The target is the flagellar assembly protein FliW from Aciditerrimonas ferrireducens.

Target sequence: MPTVITPLARTGSPLAPGEPPAPPDAGGAGALAEVGIPPVLHFEHGLPGFPEARAFALEPLGPALAPFARLQSLDQPGLGFTVVPPGLLFPDYRVEVDEDWASRLGLRAAEDAEVLVLVTLRPGQAPTANLLGPLVVHRRTGQAGQVVQLDSGYGVAEPLVGASA

Starting binder sequence: SLFETDSPIVKKNEKKLLKLVEKNGLPEKEGLFKPYIIEDEDGDFWLLRVFLIDGKFKVTAGKL

Here is the predicted structure of the unmutated complex.
């Protein structure tokens, strides 16, 4: 039976305008720690097109930009992606993880996993997200994979809800 | 104005934000926010976060 993950619709950051920021801790655990996503992710077979890029730092883009982050390769300098937990931008988005992927990632329940999606920002074009190939992450270990949503109807360039060019 | 902000980007793009809010809603719970993304005239993208705080909609901007 496939595991179905409902991406959490958390706000990401509790810091409101005019609220003093919490003191930073070492390692920059930021807004993504509030979603429960580890600061380093491990892709056993890399990403499609980048099979040797297996370790990535998940780096918040700054306090004003939560929950957006940079997924920065630790293996290939200059390789990185903009990512976001999709729940606030795509409230109806659901991710299926089959038994093979669940075993590879060590997922025993939907609650073990969190989801990130790749975001494309190109001047003159509406921002998009890859909903066909979400990144599924074990929230405790950081084991991760790009899990293609076969037969889902999701696309690689879905317009972001709440965005315009 | 519906939105309270110190951000020049939010003030300059208030009409774009209003259209996005009309389509996608406002935050309904104290202390939560909804994210919006706009592109400015230079091609830079901005995350606008609309918070509900003390019954008012406060907006911040961050450059993506």
């Amino acid at each position: 039976m496939p595991t179905v993950i409902t991406p959490l619709a958390r706000t990401g950051s509790p810091l409101a305008p005019g609220e003093p920021p919490a003191p930073p801790d070492a390692g920059g655990a930021g807004a993504l720690a509030e979603v429960g996503i580890p600061p380093v992710l491990h892709f056993e077979h890399g990403l499609p097109g980048f099979p040797e890029a297996r370790a990535f730092a998940l780096e918040p883009l700054g306090p004003a930009l939560a929950p957006f982050a940079r997924l920065q390769s630790l293996d290939q300098p200059g390789l990185g992606f903009t990512v976001v937990p999709p729940g606030l931008l795509f409230p109806d988005y659901r991710v299926e993880v089959d038994e093979d992927w669940a075993s590879r990632l060590g997922l025993r329940a939907a609650e073990d996993a969190e989801v990130l999606v790749l975001v494309t920002l190109r001047p003159g074009q509406a921002p998009t997200a890859n909903l066909l190939g979400p990144l599924v992450v074990h929230r405790r270990t950081g084991q991760a994979g790009q899990v293609v949503q076969l037969d889902s109807g999701y696309g690689v360039a879905e317009p972001l809800v709440g965005a315009s060019a | 104005s519906l939105f309270e902000t110190d951000s020049p980007i939010v003030k300059k793009n208030e009409k774009k934000l209003l259209k996005l809010v009309e389509k996608n809603g406002l935050p309904e719970k104290e202390g939560l926010f909804k994210p919006y993304i706009i592109e400015d005239e230079d091609g830079d993208f901005w995350l606008l976060r609309v918070f509900l705080i003390d019954g008012k909609f406060k907006v911040t901007a961050g450059k993506l």

Every structure and effect described here comes from computational prediction, not from measurement.

## Step 1: Y36M and L64V

Binder Y36, on strand 1, touches target G162, while the C-terminal L64 rests against target L65, F68 and L121. What do Y36M and L64V do together?

Prediction: The pair is predicted to impair binding. M36 has no lasting contact, and V64 reaches only target L121. Either loss could be responsible. The starting design remains the parent sequence.

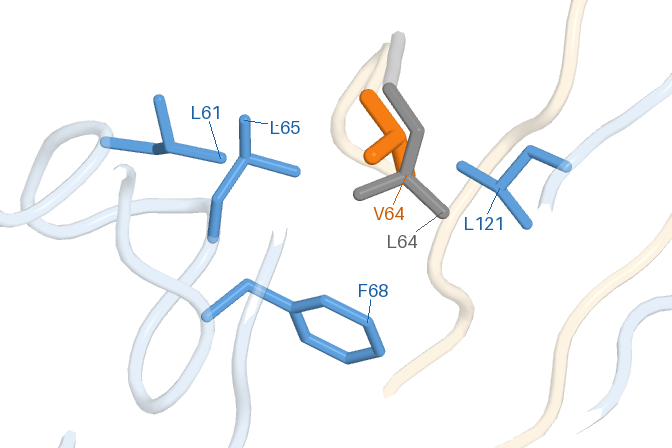
L64V beside target L65, F68 and L121, with the old side chain gray, the new one orange and target residues blue. The close-ups each come from a single predicted structure, whose polar contacts are dashed; only those that persist from model to model count as bonds in the text.

## Step 2: F33L

On binder strand 1, F33 lies against target T11 and L88. How does F33L fare?

Prediction: The calculation disfavors it. L33 trades both partners for target P14, suggesting that leucine cannot span the surface the ring covers.

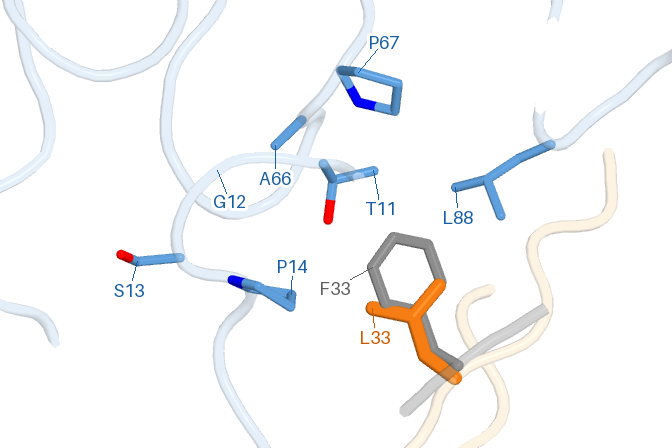
F33L with target T11, P14 and L88.

## Step 3: R49Y and K58A

Binder R49, on strand 2, hydrogen-bonds to the backbone of target P63 and A64, and K58, on strand 3, touches target P17. What follows from R49Y with K58A?

Prediction: This variant is expected to be a weaker binder. Y49 bonds to the target backbone at A66 instead, and A58 meets target P21. Losing arginine's hydrogen bonds may be the cost, though neither substitution is tested alone.

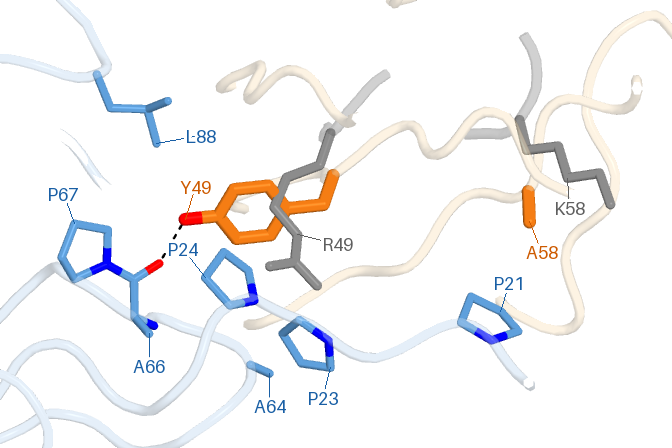
R49Y and K58A with target P21, A64 and A66.

## Step 4: L47Y

Binder L47, on strand 2, sits against target L65 and F68. What is the effect of L47Y?

Prediction: The variant is predicted to bind worse. Y47 keeps both partners, but binder I37 loses target F68. The larger, more polar ring may disturb this hydrophobic patch.

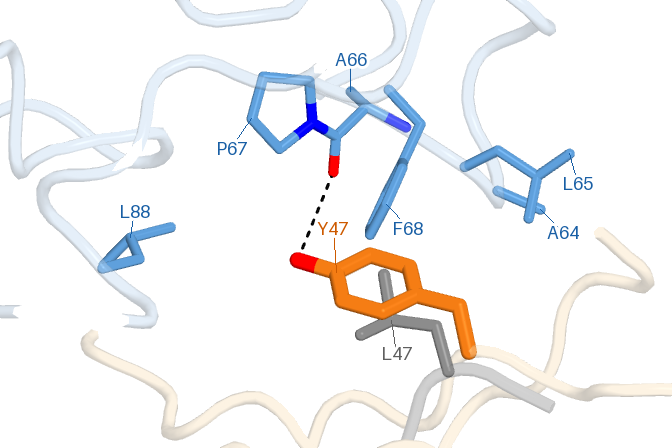
L47Y with target L65 and F68.

## Step 5: L64I

Binder L64 contacts target L65, F68 and L121. Does switching to its isomer, with L64I, matter?

Prediction: L64I is predicted to impair binding. Like valine, isoleucine retains only target L121. Both branch close to the backbone, which probably limits their reach toward the rest of the patch.

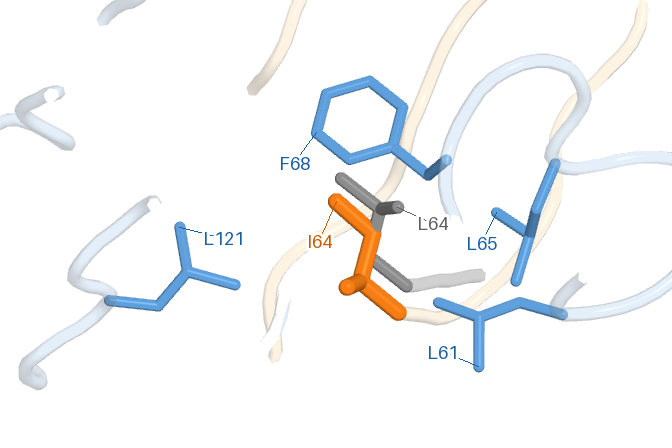
L64I with target L65, F68 and L121.

## Step 6: F45Y

Binder F45, on strand 2, touches target L121, R122, P123 and P127. What happens when F45Y adds a hydroxyl?

Prediction: The substitution is predicted to improve binding and enters the parent sequence. Y45 lies against target Q125, A126, P127 and V161, and binder N24, P35 and Y36 gain contact with target S164. No hydrogen bond to the target appears for the hydroxyl, so the benefit may come from how the binder settles.

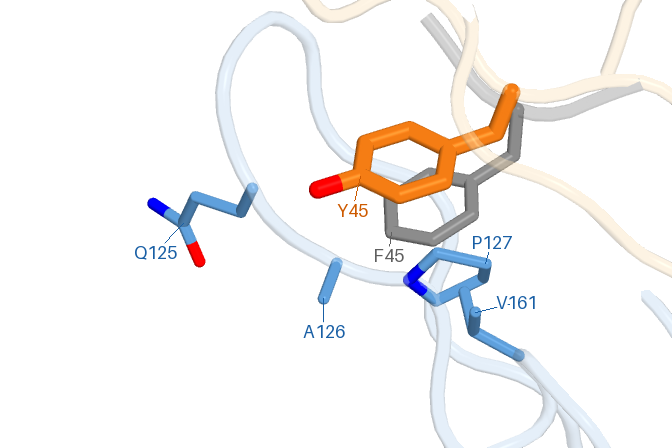
F45Y with target Q125, A126, P127 and V161, the old binder superimposed on the new pose.

## Step 7: P35M

Binder P35, on strand 1, touches target L88 and L89, and its backbone hydrogen-bonds to target S164. How does P35M compare?

Prediction: It is favored by the calculation and is carried forward. M35 gives up that hydrogen bond but keeps both leucines and adds target P67. A long, flexible, nonpolar side chain plausibly fills this hydrophobic surface more fully.

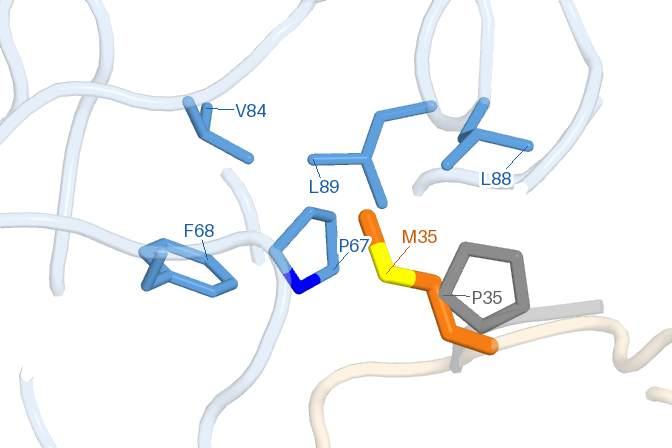
P35M with target P67, L88 and L89.

## Step 8: P8E

Binder P8, in helix 1, has no stable contact with the target. What does P8E do?

Prediction: A weaker binder is expected. E8 makes no stable contact either, while elsewhere some contacts form and binder F33 loses target T11 and P67. The contacts offer no direct explanation.

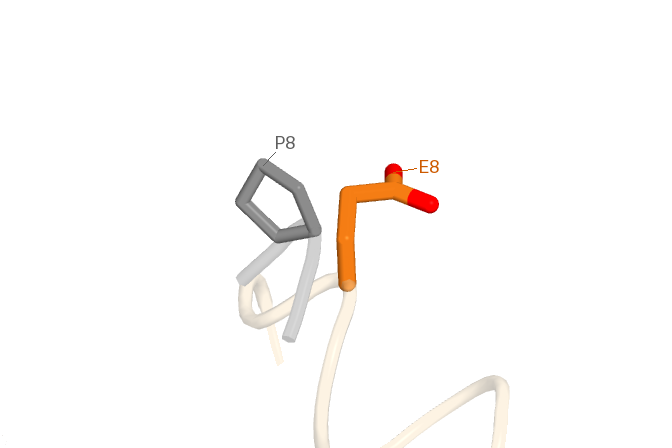
P8E, with no target residue near enough to draw.

## Step 9: D40S and F57Y

Neither binder D40, on strand 1, nor F57, on strand 3, consistently touches the target. What comes of D40S with F57Y?

Prediction: Predicted binding is essentially unchanged, which fits the new residues also staying off the interface. Neither is adopted at this step.

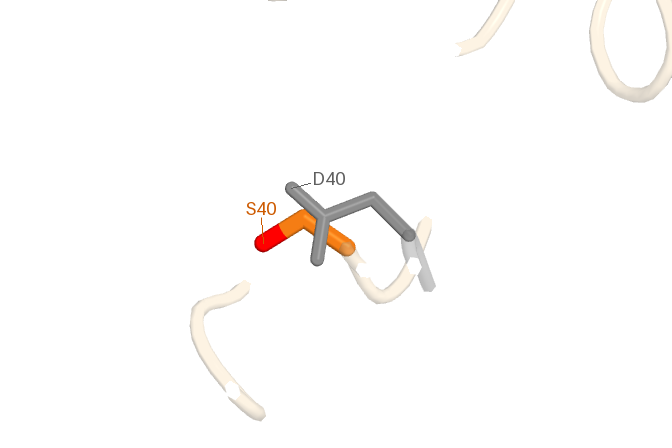
D40S, with no target residue near enough to draw.

## Step 10: R49I

Binder R49 now touches target A64 and hydrogen-bonds to the backbone of target P63 and A66. How does R49I fare?

Prediction: The variant is predicted to bind far worse, and it cannot be placed reliably on the target. Isoleucine's side chain donates no hydrogen bonds, so a polar anchor is probably lost.

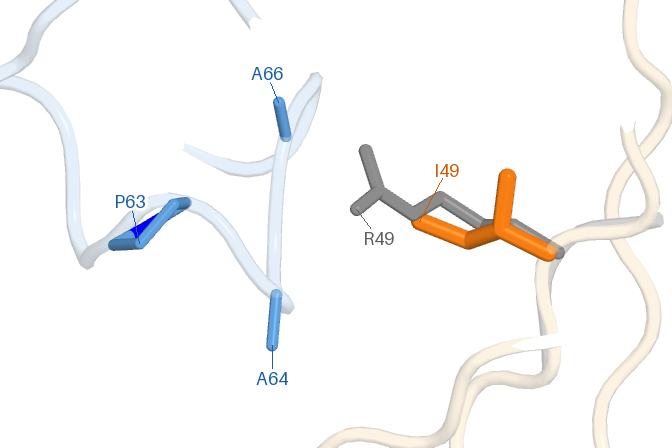
R49I overlaid on the parent's pose, with target P63, A64 and A66.

## Step 11: L47R

Binder L47 still rests on target L65 and F68. What if L47R puts an arginine there?

Prediction: The calculation strongly disfavors it. R47 bonds to the backbone of target P63, A64 and A66 but leaves F68, and binder R49 loses its packing against target A64. The new arginine seems to sacrifice hydrophobic contact while competing for its neighbor's site.

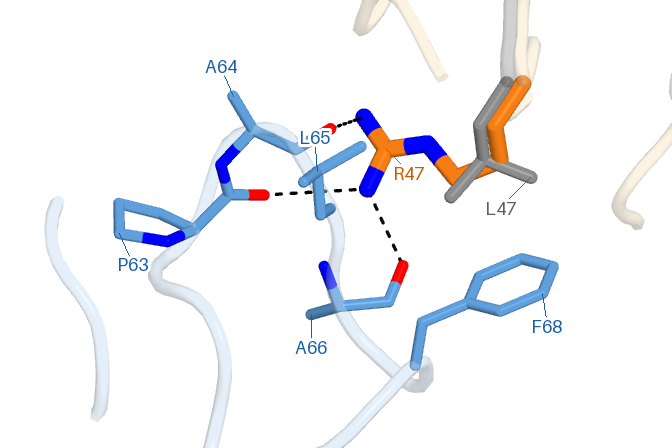
L47R with target P63, A64, L65, A66 and F68.

## Step 12: Y36L

In the parent sequence, binder Y36 touches target S164. What is the effect of Y36L?

Prediction: It is predicted to impair binding. L36 meets target G162 instead, the binder shifts, and binder N24 also loses target S164. The ring may help position the binder against the target's C-terminal tail.

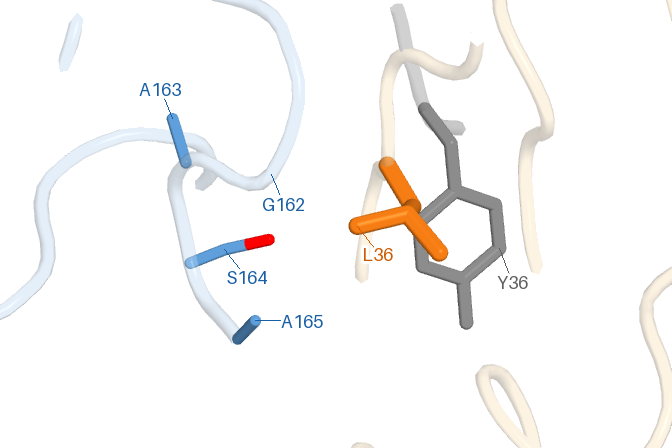
Y36L with target G162, A163, S164 and A165.

## Step 13: G43K and F57Y

Binder G43, on strand 2, and F57 both lack lasting target contacts. What do G43K and F57Y do together?

Prediction: The variant is expected to be a stronger binder, and both substitutions join the parent sequence. Neither new residue steadily touches the target, so contacts do not explain the gain. The neutral result for F57Y with D40S hints at G43K, but no variant isolates it.

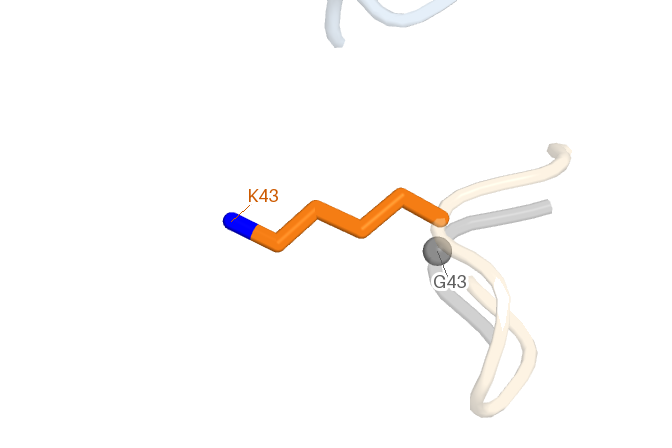
G43K, with no target residue near enough to draw.

## Step 14: L64M

Binder L64 continues to touch target L65, F68 and L121. How does L64M compare?

Prediction: The variant is predicted to bind about equally well, and leucine stays. M64 loses target L65 but keeps L121 and, unlike valine or isoleucine, F68. Reaching that ring may be what matters here.

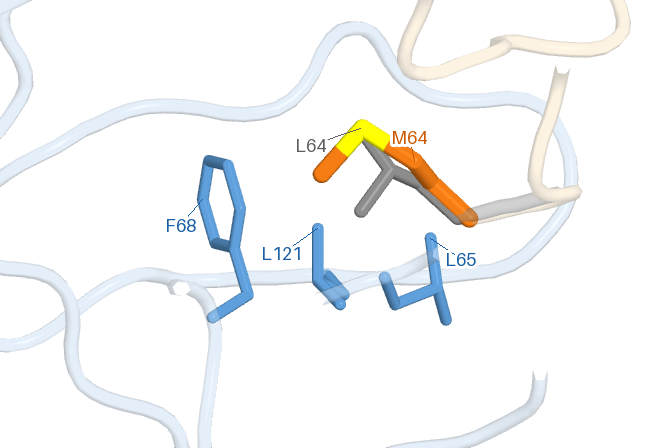
L64M with target L65, F68 and L121.

## Step 15: Y45W and R49W

Binder Y45 lies against target Q125, A126, P127 and V161, while R49 touches target A64 and bonds to the A66 backbone. What follows from Y45W with R49W?

Prediction: The pair is predicted to impair binding severely. W45 gains a hydrogen bond to the target backbone at Q125 but loses V161. W49 keeps the bond to target A66 and extends to T11 and P67. The binder shifts, perhaps to accommodate the bulk, and the two effects cannot be separated.

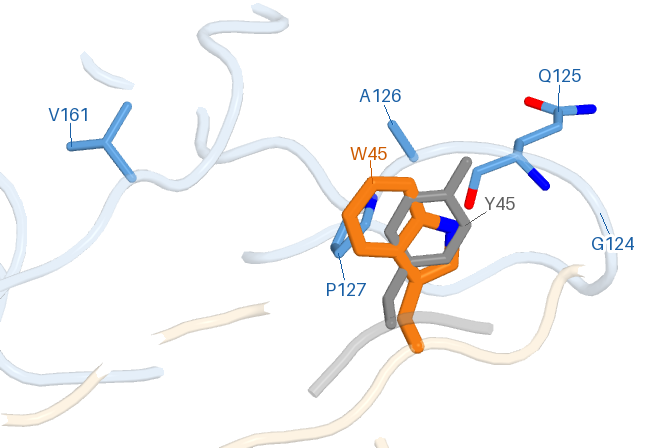
Y45W with target Q125, A126, P127 and V161.

## Step 16: I37Y

Binder I37, on strand 1, nestles among target F68, L89, L160 and V161 and pairs backbone to backbone with G162. What does I37Y do?

Prediction: A much weaker binder is expected. Y37 leaves target F68 and L89, and the binder moves, pairing its backbone with target A163 and A165 instead. Tyrosine is probably too large or too polar for the original site.

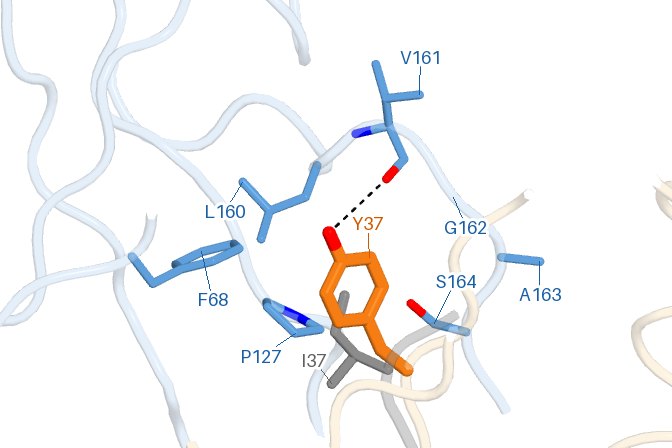
I37Y with target F68, P127, L160 and G162, the old binder superimposed on the new pose.

## Step 17: M35E and D54T

Binder M35 covers target P67, L88 and L89, while D54, in a binder loop, has no regular partner on the target. How do M35E and D54T fare together?

Prediction: They are strongly disfavored by the calculation, which finds no dependable bound arrangement. A charge on that hydrophobic surface is the likelier cause, although D54T may contribute.

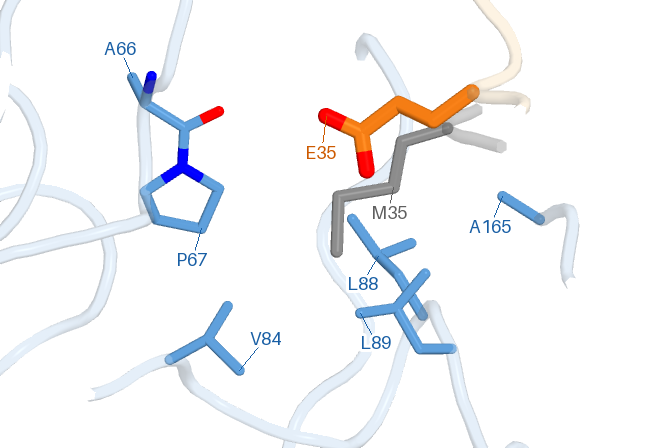
M35E with target P67, L88 and L89.

## Step 18: R49F

Binder R49 contacts target A64 and the backbone of A66. What happens with the aromatic substitution R49F?

Prediction: The variant is predicted to bind far worse, and its position on the target is uncertain. The ring supplies bulk but no hydrogen-bond donor, suggesting that size alone cannot replace arginine.

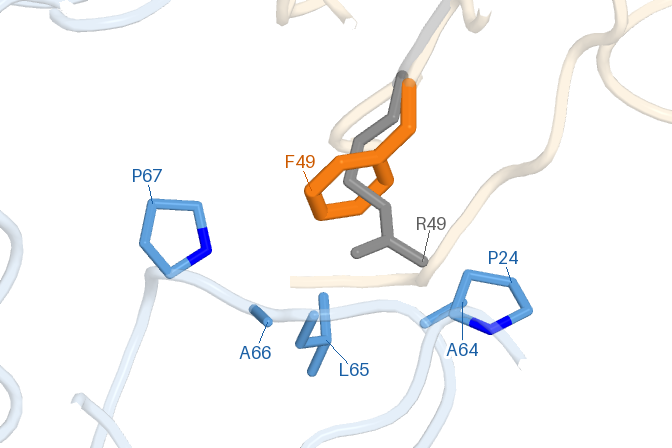
R49F overlaid on the parent's pose, with target A64, A66 and P67.

## Step 19: R49T

R49T places a small polar residue where binder R49 meets target A64 and A66. What is its effect?

Prediction: It is predicted to impair binding greatly. T49 makes no lasting target contact, and binder M35 loses target L88 and L89. Threonine can form hydrogen bonds but is probably too short to reach the target backbone.

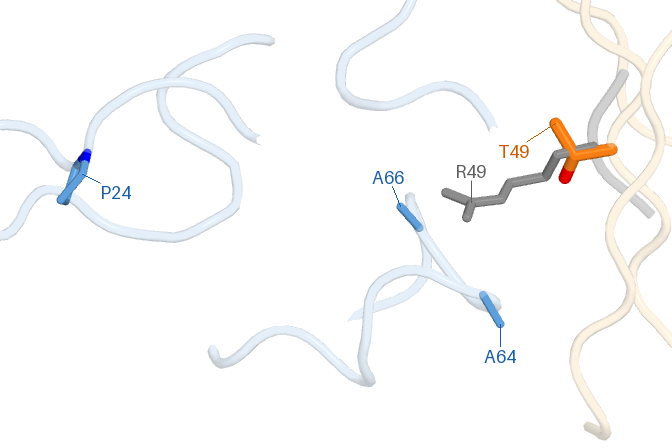
R49T with target P24, A64 and A66.

## What the predictions favor

The best design carries P35M, G43K, F45Y and F57Y. It is predicted to bind far better than the starting design, with a confidently modelled interface.

Final binder sequence: SLFETDSPIVKKNEKKLLKLVEKNGLPEKEGLFKMYIIEDEDKDYWLLRVFLIDGKYKVTAGKL

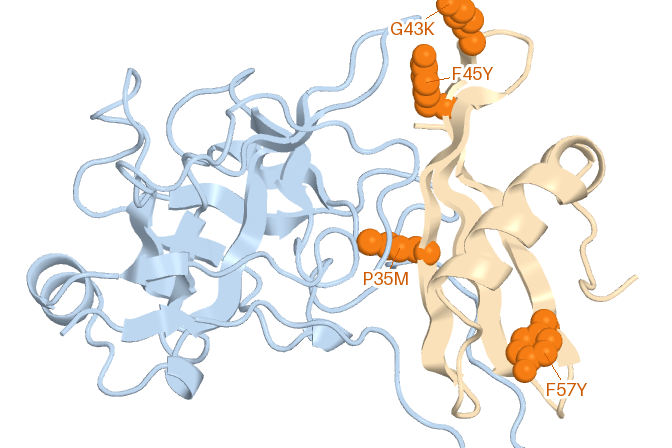
The final complex, with the target pale blue, the binder pale orange and side chains that differ from the start as orange spheres.

The predictions favor a binder whose strands lay well-fitted nonpolar side chains against FliW's loops. On strand 1, methionine at 35 covers target P67, L88 and L89. Isoleucine at 37 fits among target F68, L89, L160 and V161 while pairing with the G162 backbone. Leucines at binder positions 47 and 64 share target L65 and F68, with methionine tolerated at 64.

Aromatic residues are preferred around this core: binder F33 against target T11 and P67, binder Y36 against target S164, and binder Y45 against target Q125 to P127 and V161. Binder position 49 favors arginine, probably because it is long enough to donate hydrogen bonds to the target backbone around A66. Every variant replacing it is predicted to bind worse.

The calculations argue against leucine at binder positions 33 and 36, tyrosine at 37 and 47, arginine at 47, beta-branched residues at 64 and, less certainly, a negative charge at 35. Positions off the interface also deserve care, since P8E and the pair G43K and F57Y move predicted binding in opposite directions without steadily touching the target.